Student: How does a minibinder hold a mostly helical surface where greasy side chains lie among charged and polar ones? The target is a TerB family tellurite resistance protein from Maribacter.

Its sequence: MENKTAQLYYHIGILFYAIAMADKKVHEEEYNKLKILLRQKWLQYPDIDEKTNKDNALEIYNAFTKMLEQGTDSEECFNRYRTYFLKNKPKFTDELKALIWETGQSIATSFAKKNKSELVILAKLRILFQD

The starting binder: QPLSRAEELRRQVRIGRRWALSGAFDDDDEEAQAADANPEVDAAFTEEMLLRAIYIFRRNGEMDFFRIFKRKYRRMLRRRAQ

Tutor: It has to cover the greasy parts without stranding polar groups. Structures and binding outcomes here are computed, not measured. The binder has 82 residues, and every residue we discuss above 100 is the target's. Each step is compared with the reference, the best design so far.

Student: What does A37->M/N60->T do?

Tutor: Predicted binding is about unchanged, so the start remains the reference. Loop residue 37 loses a marginal touch on N115. In helix 4, N60 rests against R126, whereas threonine only grazes R126 and D131.

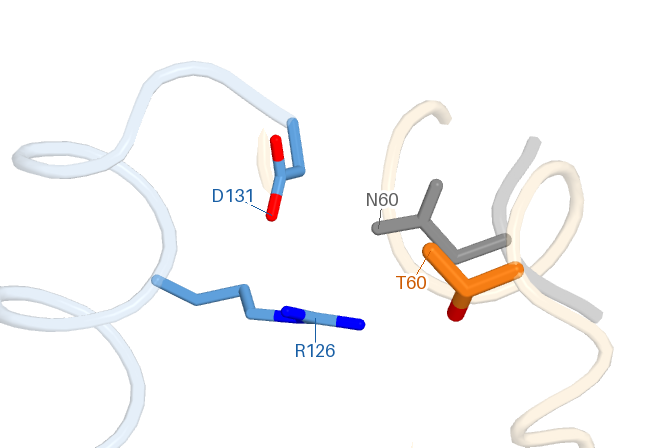
N60->T near R126 and D131, with the old side chain gray, the new one orange and target residues blue. The close-ups each come from a single predicted structure, whose polar contacts are dashed; the description keeps to bonds found in a majority of the models.

Student: And N38->R/M49->K?

Tutor: Predicted affinity falls. Loop residue N38 hydrogen-bonds to the N115 backbone, and M49 in helix 4 lies against K124. The variant has no reliable pose, so I can only suspect that the new positive charges suit this lysine-bearing surface poorly.

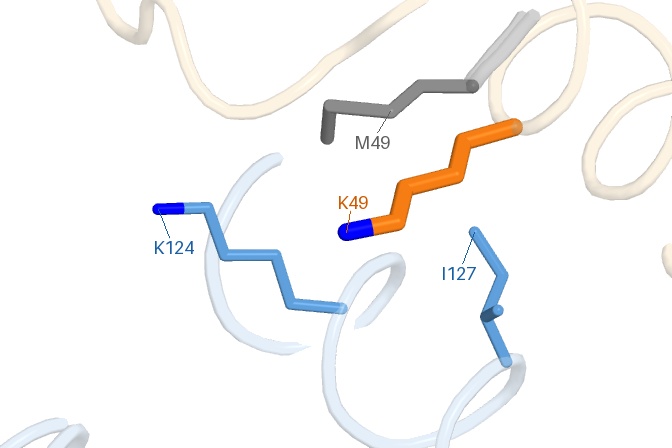
M49->K with the target's K124 and I127.

Student: What about W19->Y/R59->Q?

Tutor: Predicted affinity holds level, and neither swap is kept. Position 19 in helix 1 has no lasting target contact either way. Glutamine gives up the hydrogen bond from R59 in helix 4 to Q130, which therefore looks dispensable.

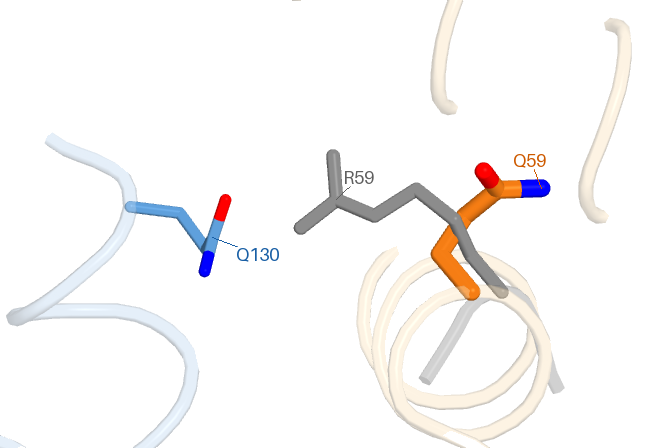
R59->Q beside the target's Q130.

Student: How does R52->F/N60->Y fare?

Tutor: Predicted binding is much weaker. R52 in helix 4 lies on I127 and forms a salt bridge with D131, which phenylalanine cannot do. Tyrosine may also crowd R126, but the binder's placement is too uncertain to tell.

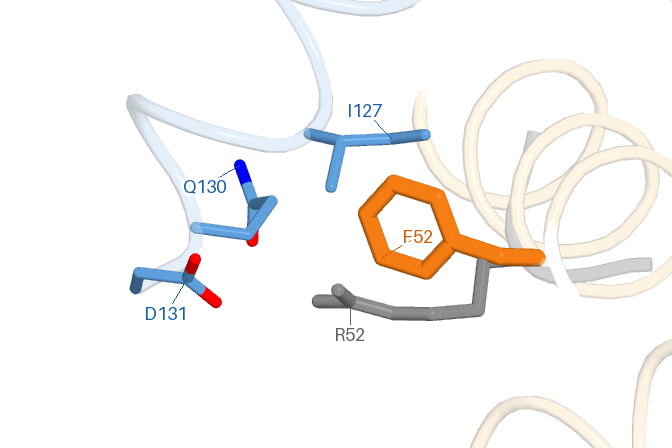
R52->F near I127, Q130 and D131, with the variant overlaid on the earlier pose.

Student: And N60->R/M76->L?

Tutor: Predicted affinity rises, making this the new reference. R60 lies against R126 despite their like charges, while position 76 in helix 5 has no steady contact before or after. R52's contact with I127 and R59's bond to Q130 disappear. Arginines can stack their flat ends, but the contacts don't clearly explain the gain.

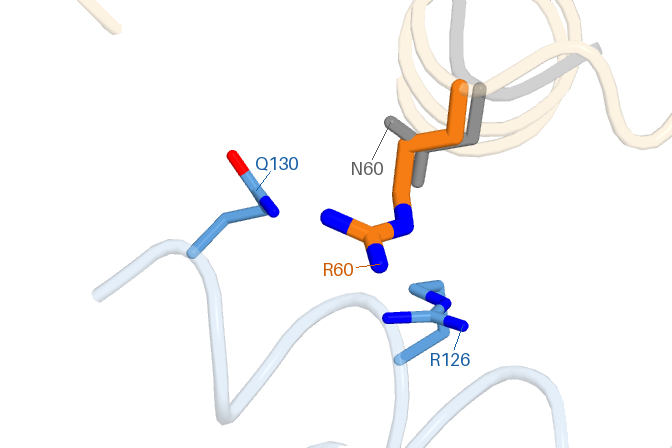
N60->R with the target's R126 and Q130.

Student: What follows from A24->E/A53->L?

Tutor: Predicted binding is much stronger, and both swaps join the reference. A53 in helix 4 makes no steady contact, but leucine reaches A123, R126 and I127, probably filling a nonpolar gap. The M49 contact with K124 and the I56 contact with I127 drop away. Loop position 24 stays off the target, so leucine is the likelier cause, though it isn't tested alone.

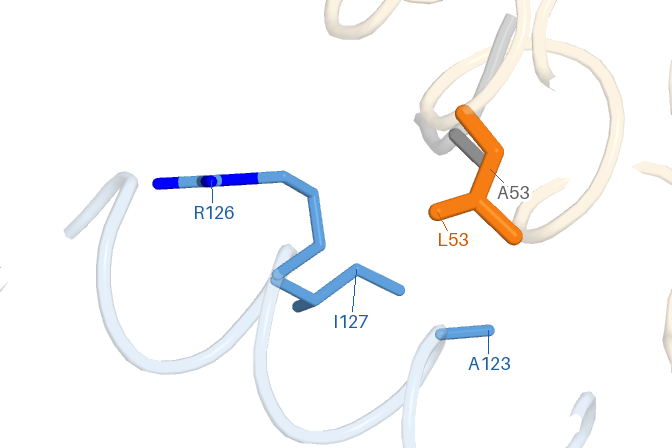
A53->L among A123, R126 and I127.

Student: What happens with F45->D/E62->G?

Tutor: Predicted affinity falls sharply, and no dependable pose emerges. Both positions are in loops. F45 covers L119, V120 and A123, a greasy patch ill suited to aspartate's charge. E62 touches and hydrogen-bonds to W101, which glycine has no side chain to do.

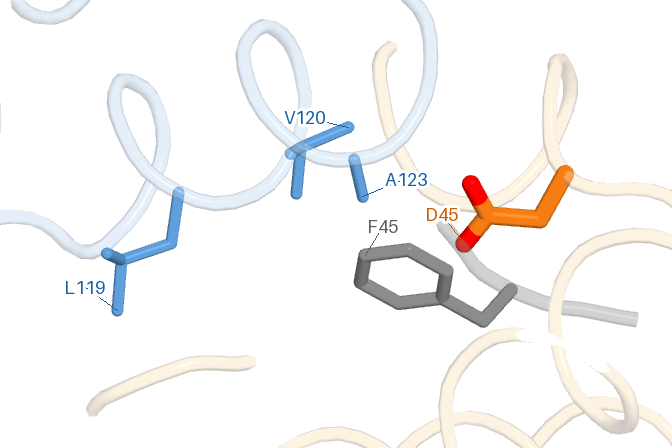
F45->D with L119, V120 and A123.

Student: And F45->A/R60->Y?

Tutor: Much weaker predicted binding, with the pose unresolved. Alanine is nonpolar but probably too small to cover F45's patch. Tyrosine also replaces the arginine lying against R126, so either swap could be responsible.

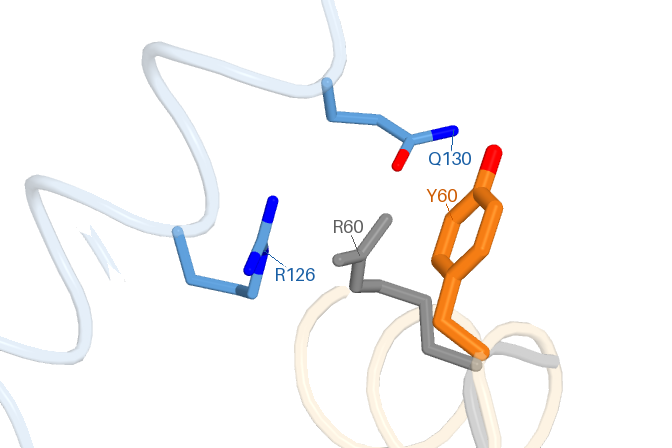
R60->Y near R126 and Q130, with the variant superposed on the earlier pose.

Student: How about Q12->D/D42->T?

Tutor: Predicted binding is weaker. Q12 in helix 1 only brushes Q130, while D42 in helix 3 hydrogen-bonds to N115. Neither replacement keeps a steady contact. F65 gains L122, but L53 loses R126. Losing the N115 bond plausibly contributes.

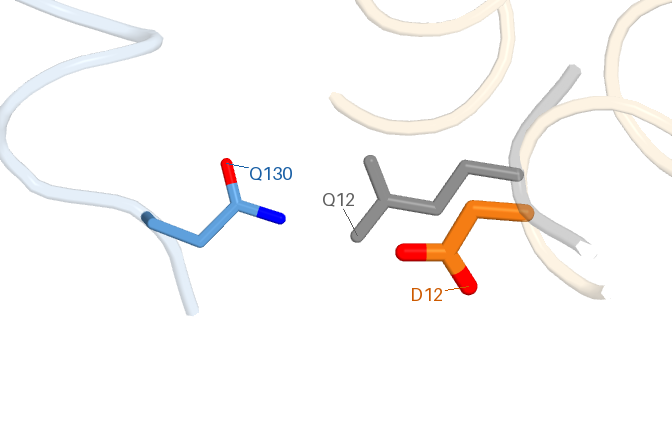
Q12->D near the target's Q130.

Student: What does V41->S/L53->M give?

Tutor: A large fall in predicted affinity, and no trustworthy pose. V41 in helix 3 sits against N115 and K116, and serine offers less nonpolar surface. Methionine is greasy, but may fit against A123, R126 and I127 less snugly than branched leucine.

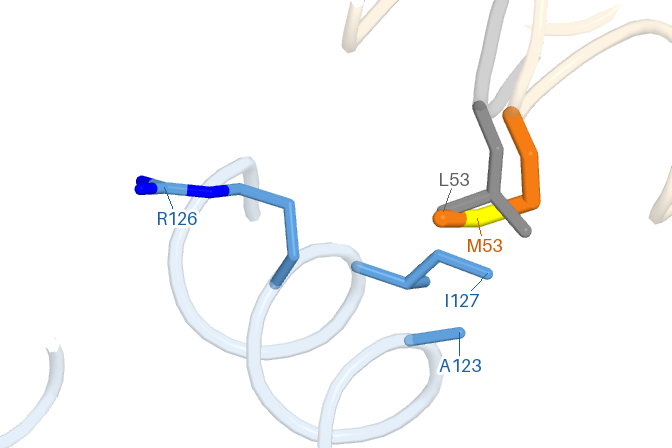
L53->M with A123, R126 and I127.

Student: And N38->D/D64->R?

Tutor: Predicted affinity falls, and the binder shifts position. Aspartate cannot donate asparagine's hydrogen bond to the N115 backbone, and merely grazes Q130. D64 in helix 5 forms a salt bridge with K113, whereas arginine shares the lysine's charge and makes no steady contact. L53 also loses R126.

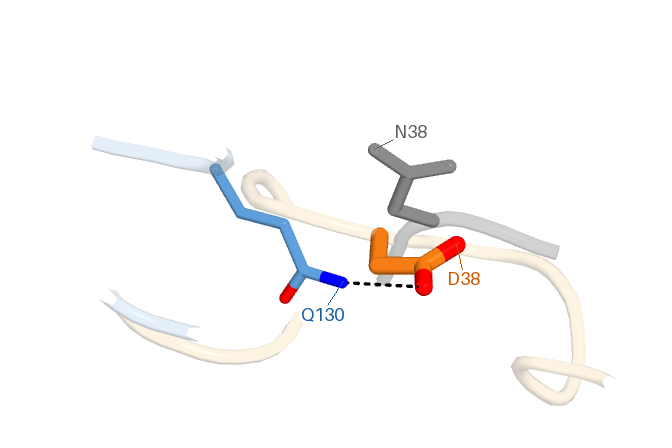
N38->D near Q130, with the old binder overlaid on the new pose.

Student: What about G23->D/F25->D?

Tutor: Predicted binding stays much the same, so the reference stands. Neither loop position holds the target before or after, which probably explains why the added charges are tolerated.

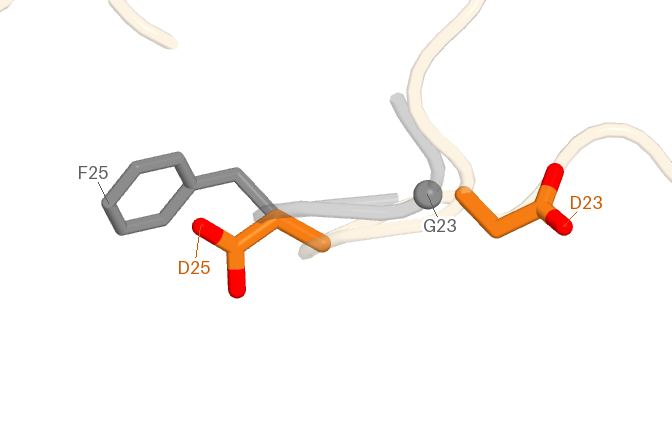
G23->D/F25->D, with no target residue close enough to draw.

Student: How does R5->D/F45->M turn out?

Tutor: Predicted binding is weaker. R5 in helix 1 touches D131, and aspartate loses that contact, perhaps through repulsion. Methionine keeps L119 and V120 but misses A123, so it seems only a partial substitute for the ring. A new backbone hydrogen bond from A35 to N115 doesn't compensate.

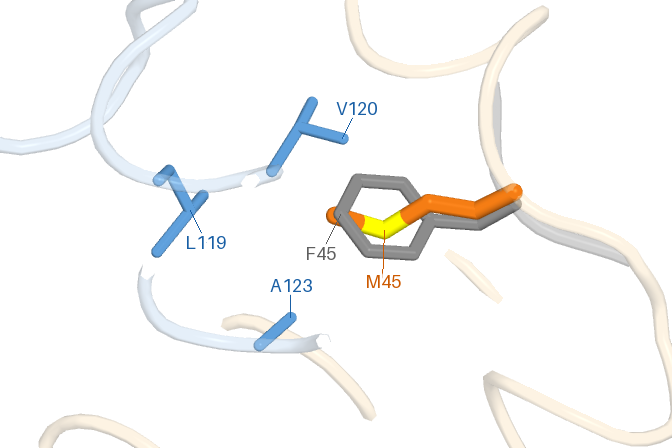
F45->M beside L119, V120 and A123.

Student: And L53->I/I56->Y?

Tutor: Predicted affinity drops steeply, leaving the pose in doubt. In the reference these helix 4 neighbours both touch R126, with L53 also on A123 and I127, and I56 on Q130. Isoleucine branches nearer the backbone than leucine, and tyrosine adds bulk, so either might spoil the fit.

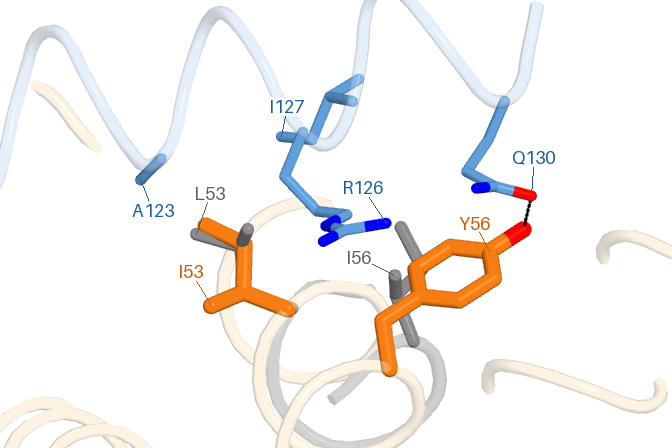
L53->I/I56->Y with A123, R126, I127 and Q130.

Student: What comes of F45->R/R60->F?

Tutor: Far weaker predicted binding, with no convincing placement. Arginine would bring charge to the greasy patch under F45, and phenylalanine removes the arginine pairing with R126. Their effects can't be separated.

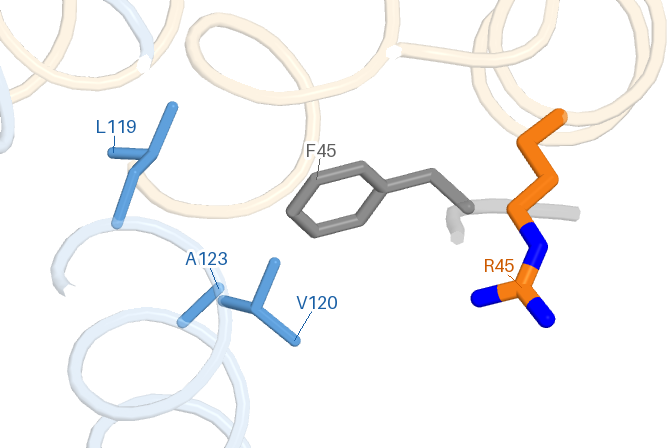
F45->R near L119, V120 and A123, with the variant laid over the earlier pose.

Student: And V41->Q/R60->W?

Tutor: Predicted affinity falls a long way. Glutamine trades valine's packing on N115 and K116 for a hydrogen bond to the K116 backbone and a contact with L119. Tryptophan still lies against R126, but L53 no longer does. The rearrangement may loosen the central packing, though these contacts hardly explain so large a loss.

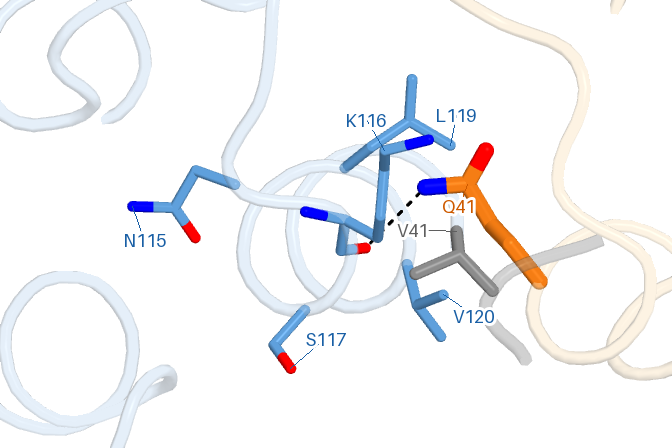
V41->Q with N115, K116, S117, L119 and V120.

Student: Which design is best overall?

Tutor: The one carrying A24->E/A53->L/N60->R/M76->L. Its predicted binding is much stronger than the start's, and its modelled interface is confident.

Its sequence: QPLSRAEELRRQVRIGRRWALSGEFDDDDEEAQAADANPEVDAAFTEEMLLRLIYIFRRRGEMDFFRIFKRKYRRLLRRRAQ

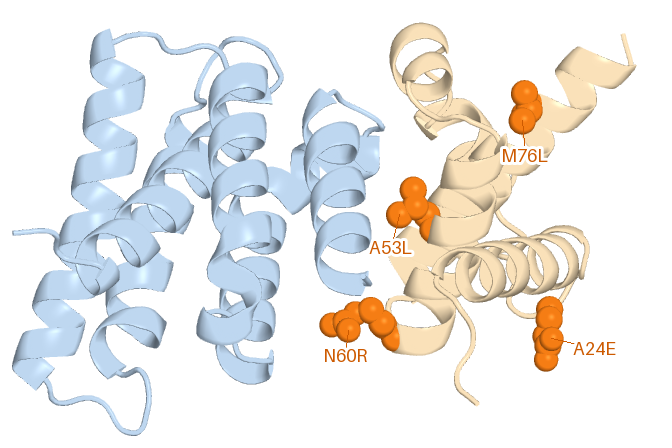
The final complex, with the target pale blue, the binder pale orange and the changed side chains as orange spheres.

Student: So what does this target want from a binder?

Tutor: The predictions favor a well-fitted nonpolar centre: phenylalanine at 45 over L119, V120 and A123, and leucine at 53 against A123, R126 and I127. V41 and I56 flank it, while F57 and F65 reach W101, and F69 meets L119 and A123. Around that centre, they favor polar partners: N38 and D42 for N115, E62 for W101, D64 for K113, and arginine at 60 beside R126.

They argue against charged or small residues at 45, polar ones at 41, aromatics at 60, reshaping the 53 and 56 pair, and reversing the charge at 5 or 64. Since the swaps come in pairs, each warning about a single position remains an inference.